Q: The starting design is a nanobody against a bacterial YbjN domain-containing protein, with residues numbered sequentially along each chain rather than by an antibody scheme.

Target: MAREELKSDSVSNHIYQTVIDFFKAEEWPFLEEEDESILYMNFKGENGEWSCLAKVKEEENQFIFYSLYPEAVPEEKRQGIAEFITRANYGTILGNFELDFDDGEIRYKTSIDVEGDSLSFALIQQMVYANVMMMDEYLPGIMAVIESEVEVKEAILQIEG

Starting nanobody: EVQLVESGGGLVQPGRSLTLSCAASGFTIDDYIMGWYRQAPGKQRELVAAISGVVTYYADSVKGRFTISRDNAKNSIYLQMNSLRPEDTALYYCAAQDLYDPEKYYWGQGTQVTVSS

The two are predicted to dock like this:
């Protein structure tokens, strides 16, 4: 039946261009990596600045946004950061912090699978701005755990309390 | 006048190293996202590495082998390419995107890197 062909062809095939159009409309400058469908950009919040990646997995109908903490976590601080982000993540509605224990990268990830539907500007806006606001809010706590002898629970209390 | 001038390309054997340089004029690189792209014949340009402040990005295909760096005093960025492979053969471009003005986006002319025995 023609309706099934229309469903399979029409809704989700142009996610990358929609994401590009969104960031152009928001006047976010970016460097583009077309082969991997990645946009590399910078964000300046109230508490610092960091790089962001917008990644599209077109065949999987997925959009992922990352905020990247600007420094690798020293090995001796990774357990403390793991506790910090576990505490920060508990109760978080949109996205999560992640730590790579092997290289010390911290990132905040929001993602969506729009299989059977389309990715709207409104959905992208929520994923992007919730993401950067979470990084901005917790950035001082991450820095405190890495750069000082503050206890992790105290660093969390200073952000959340 | 804005210019990005790449240098340091050449022919090298697999497993060897090469350093690319990109000198910028007409703007100060610390206000820009700076990147290295490469384009092999018949392929799209791919972003290889980028740097903004101290934060770096690397494509998976070069992670661990390539290092991007910047020298604000020389208004230049560099790409240290170690353990070169034939698939690294490409024309390498420097690119710059203003951190705050999406209309300020610039390309260099490219420098050729050829990895073959």
């Amino acid at each position: 039946m023609a309706r099934e062909e229309l469903k399979s062809d029409s809704v989700s095939n142009h996610i990358y261009q929609t994401v590009i159009d969104f960031f152009k409309a928001e006047e976010w400058p970016f460097l583009e990596e077309e082969d991997e469908s990645i946009l590399y950009m910078n964000f300046k919040g109230e508490n610092g600045e960091w790089s962001c990646l917008a990644k599209v997995k077109e065949e999987e109908n997925q959009f992922i946004f990352y905020s990247l903490y600007p420094e690798a976590v020293p090995e001796e601080k990774r357990q403390g950061i793991a506790e910090f982000i576990t505490r920060a993540n508990y109760g978080t509605i949109l996205g999560n912090f992640e730590l790579d224990f092997d290289d010390g990268e911290i990132r905040y990830k929001t993602s969506i699978d729009v299989e059977g539907d389309s990715l709207s500007f409104a959905l992208i806006q929520q994923m992007v701005y919730a993401n950067v606001m979470m990084m901005d809010e917790y950035l001082p706590g991450i820095m405190a755990v890495i750069e000082s002898e503050v206890e992790v629970k105290e660093a969390i209390l200073q952000i959340e309390g | 006048e804005v210019q990005l001038v790449e240098s340091g390309g050449g022919l090298v054997q697999p497993g060897r190293s090469l350093t690319l340089s990109c000198a910028a004029s007409g703007f100060t690189i610390d206000d820009y996202i700076m990147g290295w792209y490469r384009q092999a014949p018949g392929k799209q340009r791919e972003l290889v590495a980028a740097i903004s402040g101290v934060v770096t990005y690397y494509a998976d295909s070069v992670k661990g082998r390539f290092t991007i760096s910047r020298d604000n005093a020389k208004n230049s960025i560099y790409l240290q390419m170690n353990s070169l492979r034939p698939e690294d053969t490409a024309l390498y471009y420097c690119a710059a995107q203003d951190l705050y003005d999406p209309e300020k986006y610039y390309w260099g002319q490219g420098t050729q890197v050829t990895v073959s025995s």

How does it sit?

A: Every structure here is a computed model, and every binding outcome is predicted rather than measured. The nanobody lies mainly across the target's strands. Its CDR1 residue I33 rests against target L31, Y40 and M41, CDR2 meets target Y40, N42 and S51, and CDR3 covers target P29 to L31. Framework residues Y37 and L47 hydrogen-bond to target E32 and E33, respectively.

Q: What does V to S at position 55 do? This CDR2 valine lies against target S51 and P70.

A: The modelled interface improves, and the mutant becomes the incumbent. Serine hydrogen-bonds to target Y40 and S51, and its backbone also bonds to Y40. A small polar residue seems to suit these hydroxyl-bearing neighbours.

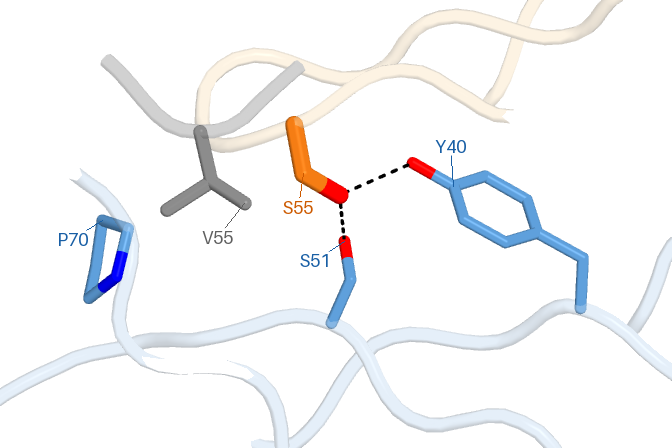
V to S at position 55, with the old side chain gray, the new one orange, and target Y40, S51 and P70 blue. Here and below, any dashes link polar atoms that lie close in one sampled model; some don't hold up in repeat predictions, and the text doesn't count them.

Q: And Y to D at position 57, where the CDR2 tyrosine contacts target I38, Y40 and L53?

A: The modelled interface deteriorates sharply, and the nanobody has no reliable placement. Putting a short, charged group on that largely hydrophobic patch is the likely cause.

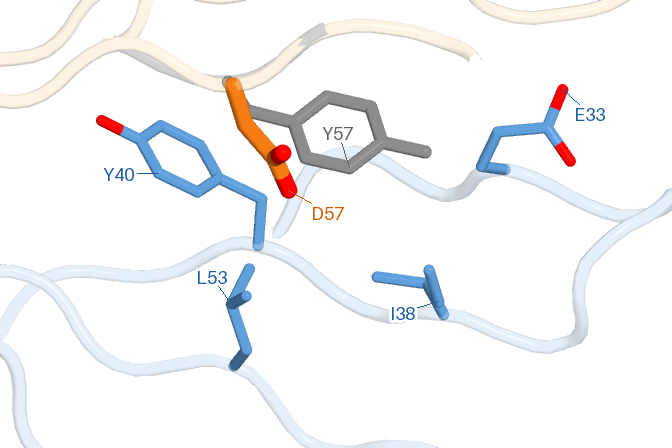
Y to D at position 57, laid onto the incumbent's pose beside target I38, Y40 and L53.

Q: What about T to W at position 56? The threonine only grazes target Y40.

A: This mutant's modelled interface deteriorates. Tryptophan merely brushes target Y40 and P70, apparently adding bulk without useful packing.

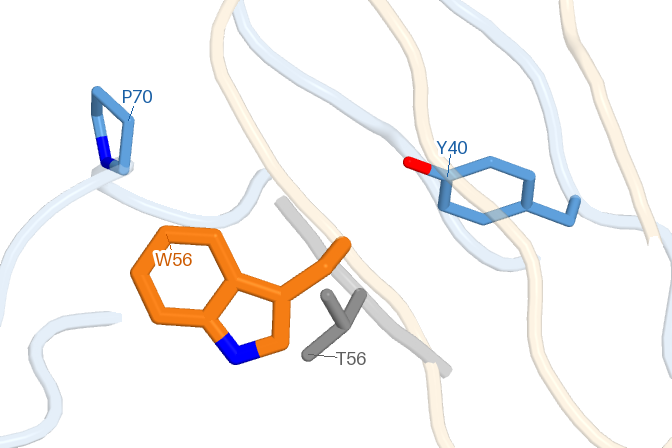
T to W at position 56, near target Y40 and P70.

Q: In CDR2, S52 hydrogen-bonds to target Y40, N42 and S51. What follows from S to Y at position 52?

A: A large deterioration of the modelled interface, with no dependable pose. The rigid ring probably cannot fit where serine makes those bonds.

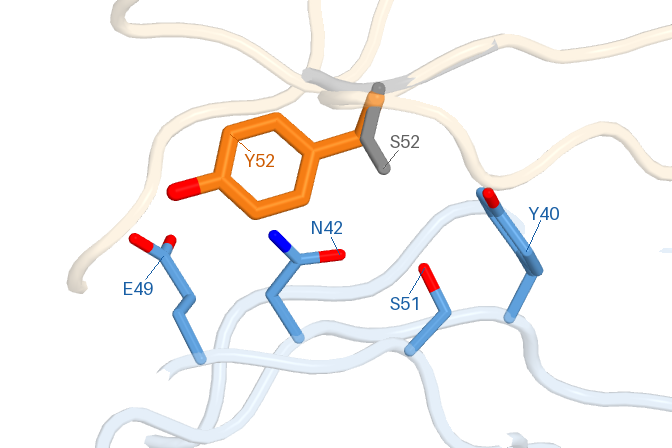
S to Y at position 52, laid onto the incumbent's pose beside target Y40, N42 and S51.

Q: How about Y to H at position 100, a CDR3 residue that skims target P29 and E49?

A: The modelled interface deteriorates. Histidine still skims target P29, and binder S55 gains packing against target S51. These contacts do not explain the decline.

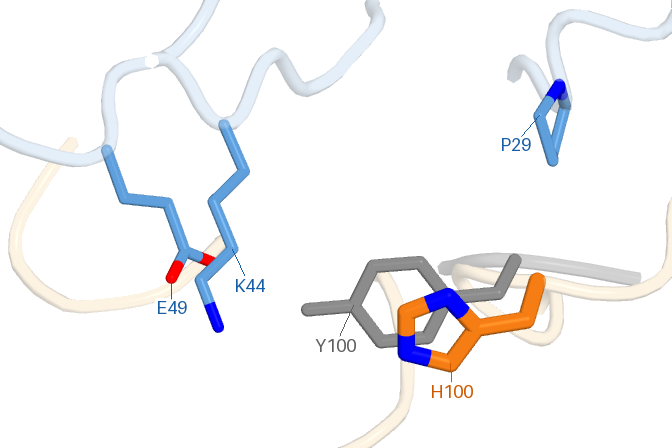
Y to H at position 100, near target P29, K44 and E49.

Q: And S to M at position 52, replacing the serine bonded to target Y40, N42 and S51?

A: The modelled interface holds about level, so the incumbent keeps serine. The pose shifts, with methionine lying against target L31, Y40 and M41. Binder I33 trades target Y40 for P29 and F30, and the framework hydrogen bonds to target E32 and E33 disappear. The flexible side chain may gain enough packing to offset the lost bonds.

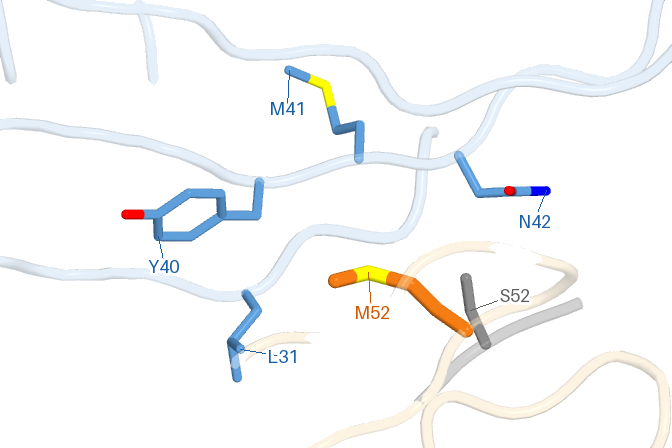
S to M at position 52, with the old binder laid onto the new pose beside target L31, Y40 and M41.

Q: CDR3's Q97 rests on target P29, F30 and L31. What happens with Q to V at position 97?

A: The modelled interface improves, and V97 joins S55 in the incumbent. Valine keeps the same partners, while binder I33 gains contact with target N42. A compact nonpolar residue plausibly matches this hydrophobic stretch better than an amide.

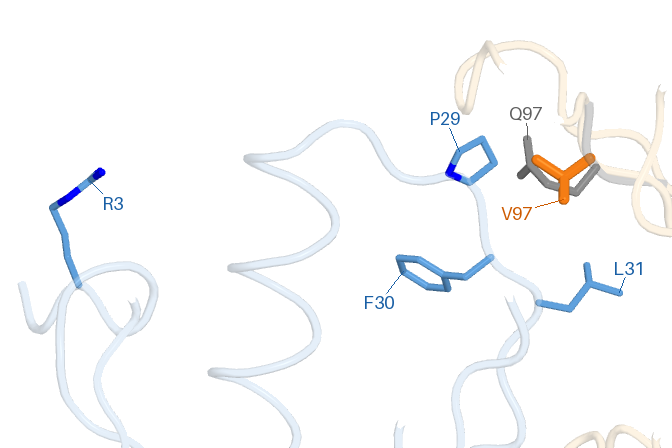
Q to V at position 97, near target P29, F30 and L31.

Q: What of Y to L at position 100, where tyrosine now just brushes target P29?

A: Little changes in the modelled interface, and tyrosine stays. Leucine makes the same glancing contact, suggesting that the ring is dispensable, although histidine is a poorer replacement.

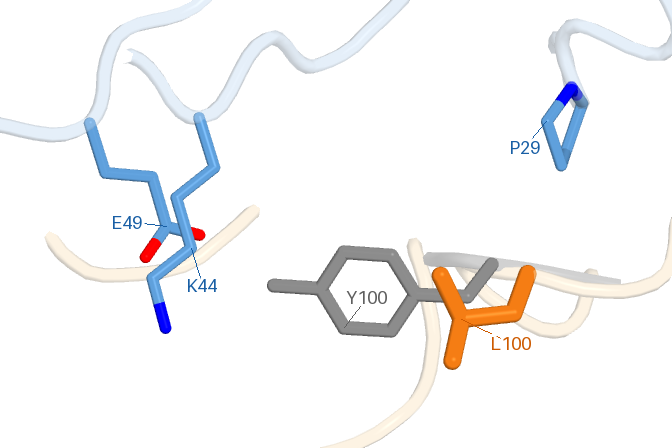
Y to L at position 100, near target P29, K44 and E49.

Q: Suppose G to M at position 35 comes with S to Q at position 55. The CDR1 glycine grazes target L31, while the serine contacts target S51 and bonds through its backbone to target Y40.

A: The modelled interface deteriorates severely, leaving no convincing pose. Either larger residue could crowd the site, but this mutant cannot separate their effects.

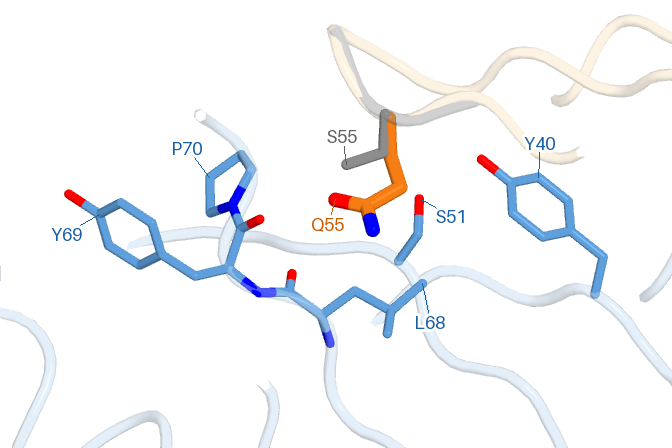
S to Q at position 55, laid onto the incumbent's pose beside target Y40, S51 and L68.

Q: And V to G at position 54 with T to N at position 56? The valine lies against target P70, and the threonine lightly touches target Y40.

A: Together they greatly improve the modelled interface, and both enter the incumbent. Glycine only skims target N42, W50, S51 and P70, and asparagine skims target Y40. Elsewhere, binder S52 regains hydrogen bonds to target Y40 and S51, binder I33 reaches target P29, and binder Y57 loses target L53. CDR2 may settle more comfortably, though neither substitution can be credited alone.

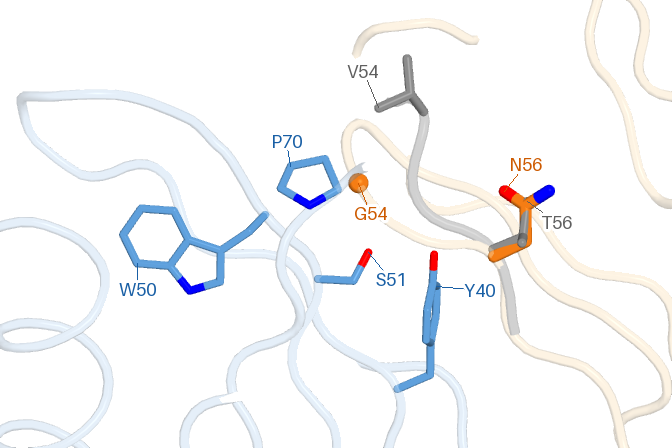
V to G at position 54 and T to N at position 56, with the old binder laid onto the new pose beside target Y40, W50, S51 and P70.

Q: What does G to R at position 35 do, given glycine's faint contact with target L31?

A: The modelled interface deteriorates badly, and no trustworthy pose emerges. There is probably too little room for a long, charged side chain.

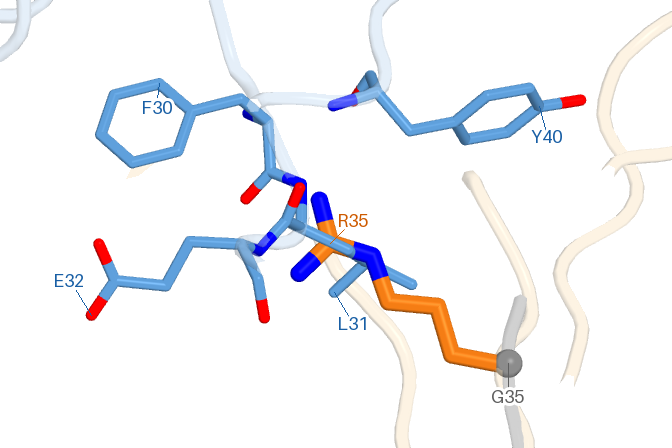
G to R at position 35, laid onto the incumbent's pose beside target L31, E32 and Y40.

Q: How does Y to L at position 57 fare? The tyrosine now sits against target I38 and Y40.

A: Here the modelled interface deteriorates. Leucine contacts target Y40 and L53 but not I38, and binder E46 comes near the like charges of target E33 and D35. Leucine seems to suit the patch better than aspartate does, without matching the ring.

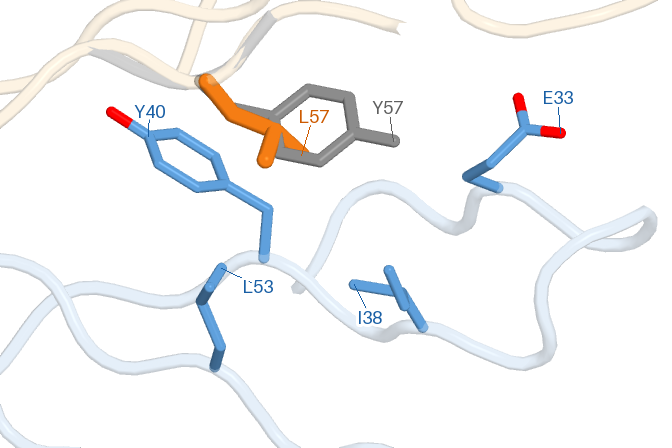
Y to L at position 57, near target I38, Y40 and L53.

Q: And G to N at position 35, again replacing the glycine that grazes target L31?

A: The modelled interface deteriorates steeply. Asparagine contacts and hydrogen-bonds to target Y40, but in a different pose. Even a modest side chain here may be incompatible with the incumbent's fit.

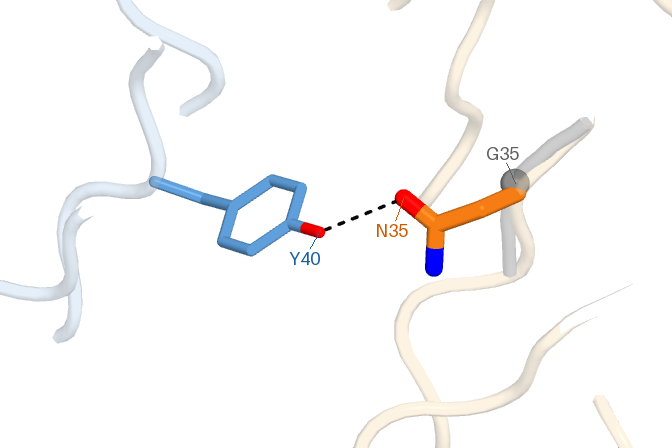
G to N at position 35, with the old binder laid onto the new pose beside target Y40.

Q: Binder I33 touches target P29, L31, Y40, M41 and N42. What about I to Y at position 33?

A: A major deterioration of the modelled interface follows, with the nanobody's placement uncertain. Tyrosine is probably too large for the hollow that isoleucine fills.

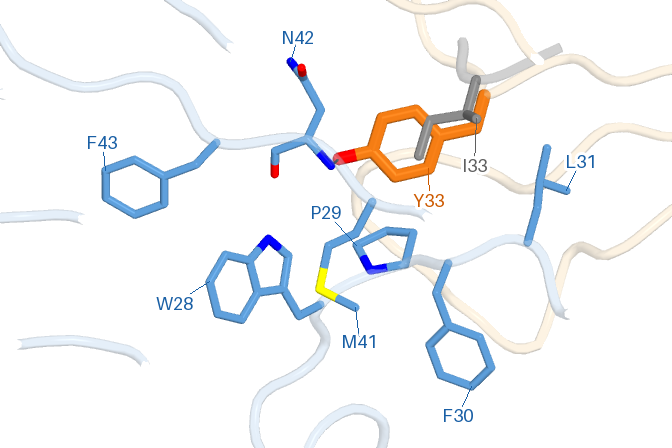
I to Y at position 33, laid onto the incumbent's pose beside target P29, L31, M41 and N42.

Q: And L to Q at position 99, where the CDR3 leucine leans on target N42?

A: The modelled interface is essentially unchanged, so leucine stays. Glutamine hydrogen-bonds to target N42, and binder Y100 gains a bond to target K44. Polar contacts apparently replace packing about evenly.

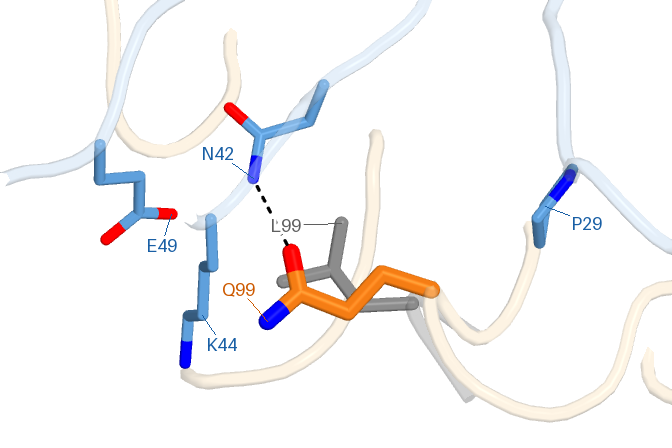
L to Q at position 99, near target N42 and K44.

Q: What about I to T at position 33 with Y to V at position 57? The isoleucine spans target P29, L31 and Y40 to N42, and the tyrosine covers target I38 and Y40.

A: The modelled interface deteriorates heavily, with no credible pose. Both substitutions shrink side chains and probably remove packing, but their shares of the loss are unknown.

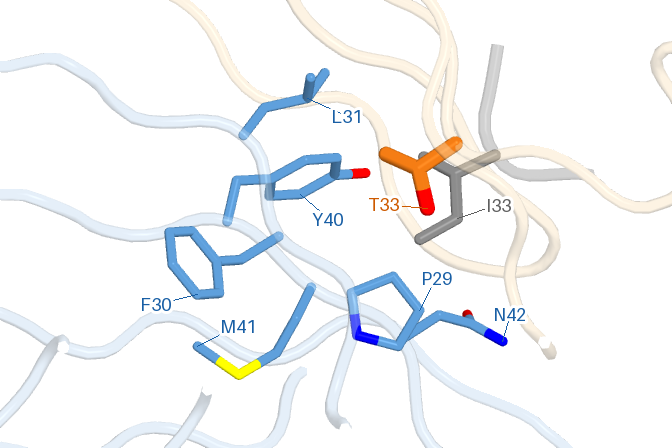
I to T at position 33, laid onto the incumbent's pose beside target P29, L31, Y40 and M41.

Q: Which design ranks best overall?

A: The incumbent carrying G54, S55, N56 and V97. Its modelled interface is far better than the starting one and is confidently predicted.

Final nanobody: EVQLVESGGGLVQPGRSLTLSCAASGFTIDDYIMGWYRQAPGKQRELVAAISGGSNYYADSVKGRFTISRDNAKNSIYLQMNSLRPEDTALYYCAAVDLYDPEKYYWGQGTQVTVSS

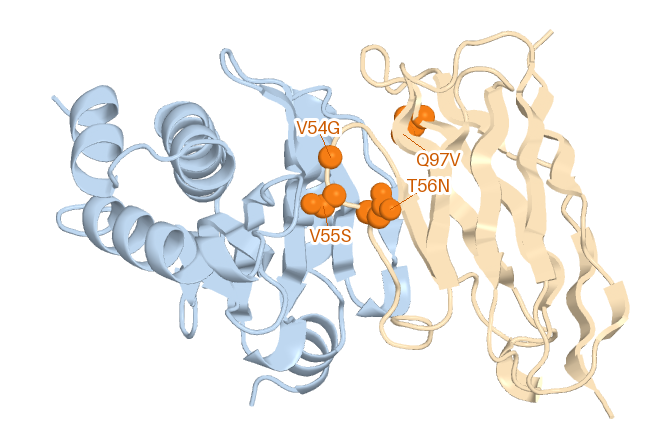
The whole final complex, with the target pale blue, the binder pale orange, and side chains differing from the start as orange spheres.

Q: What does this target want from a binder?

A: The predictions favor nonpolar packing around target P29, L31 and Y40, supplied by aliphatic binder residues I33 and V97 and aromatic Y57. Beside that, they favor small hydrogen-bonding residues at binder positions 52 and 55, facing target Y40 and S51, with G54 and N56 as a pair. Binder Y37 and L47 hold the target's E32 and E33, while positions 99 and 100 allow some variation.

They disfavor replacing glycine at binder position 35, placing bulky rings at 33, 52 or 56, and giving up the ring at 57, especially for a negative charge.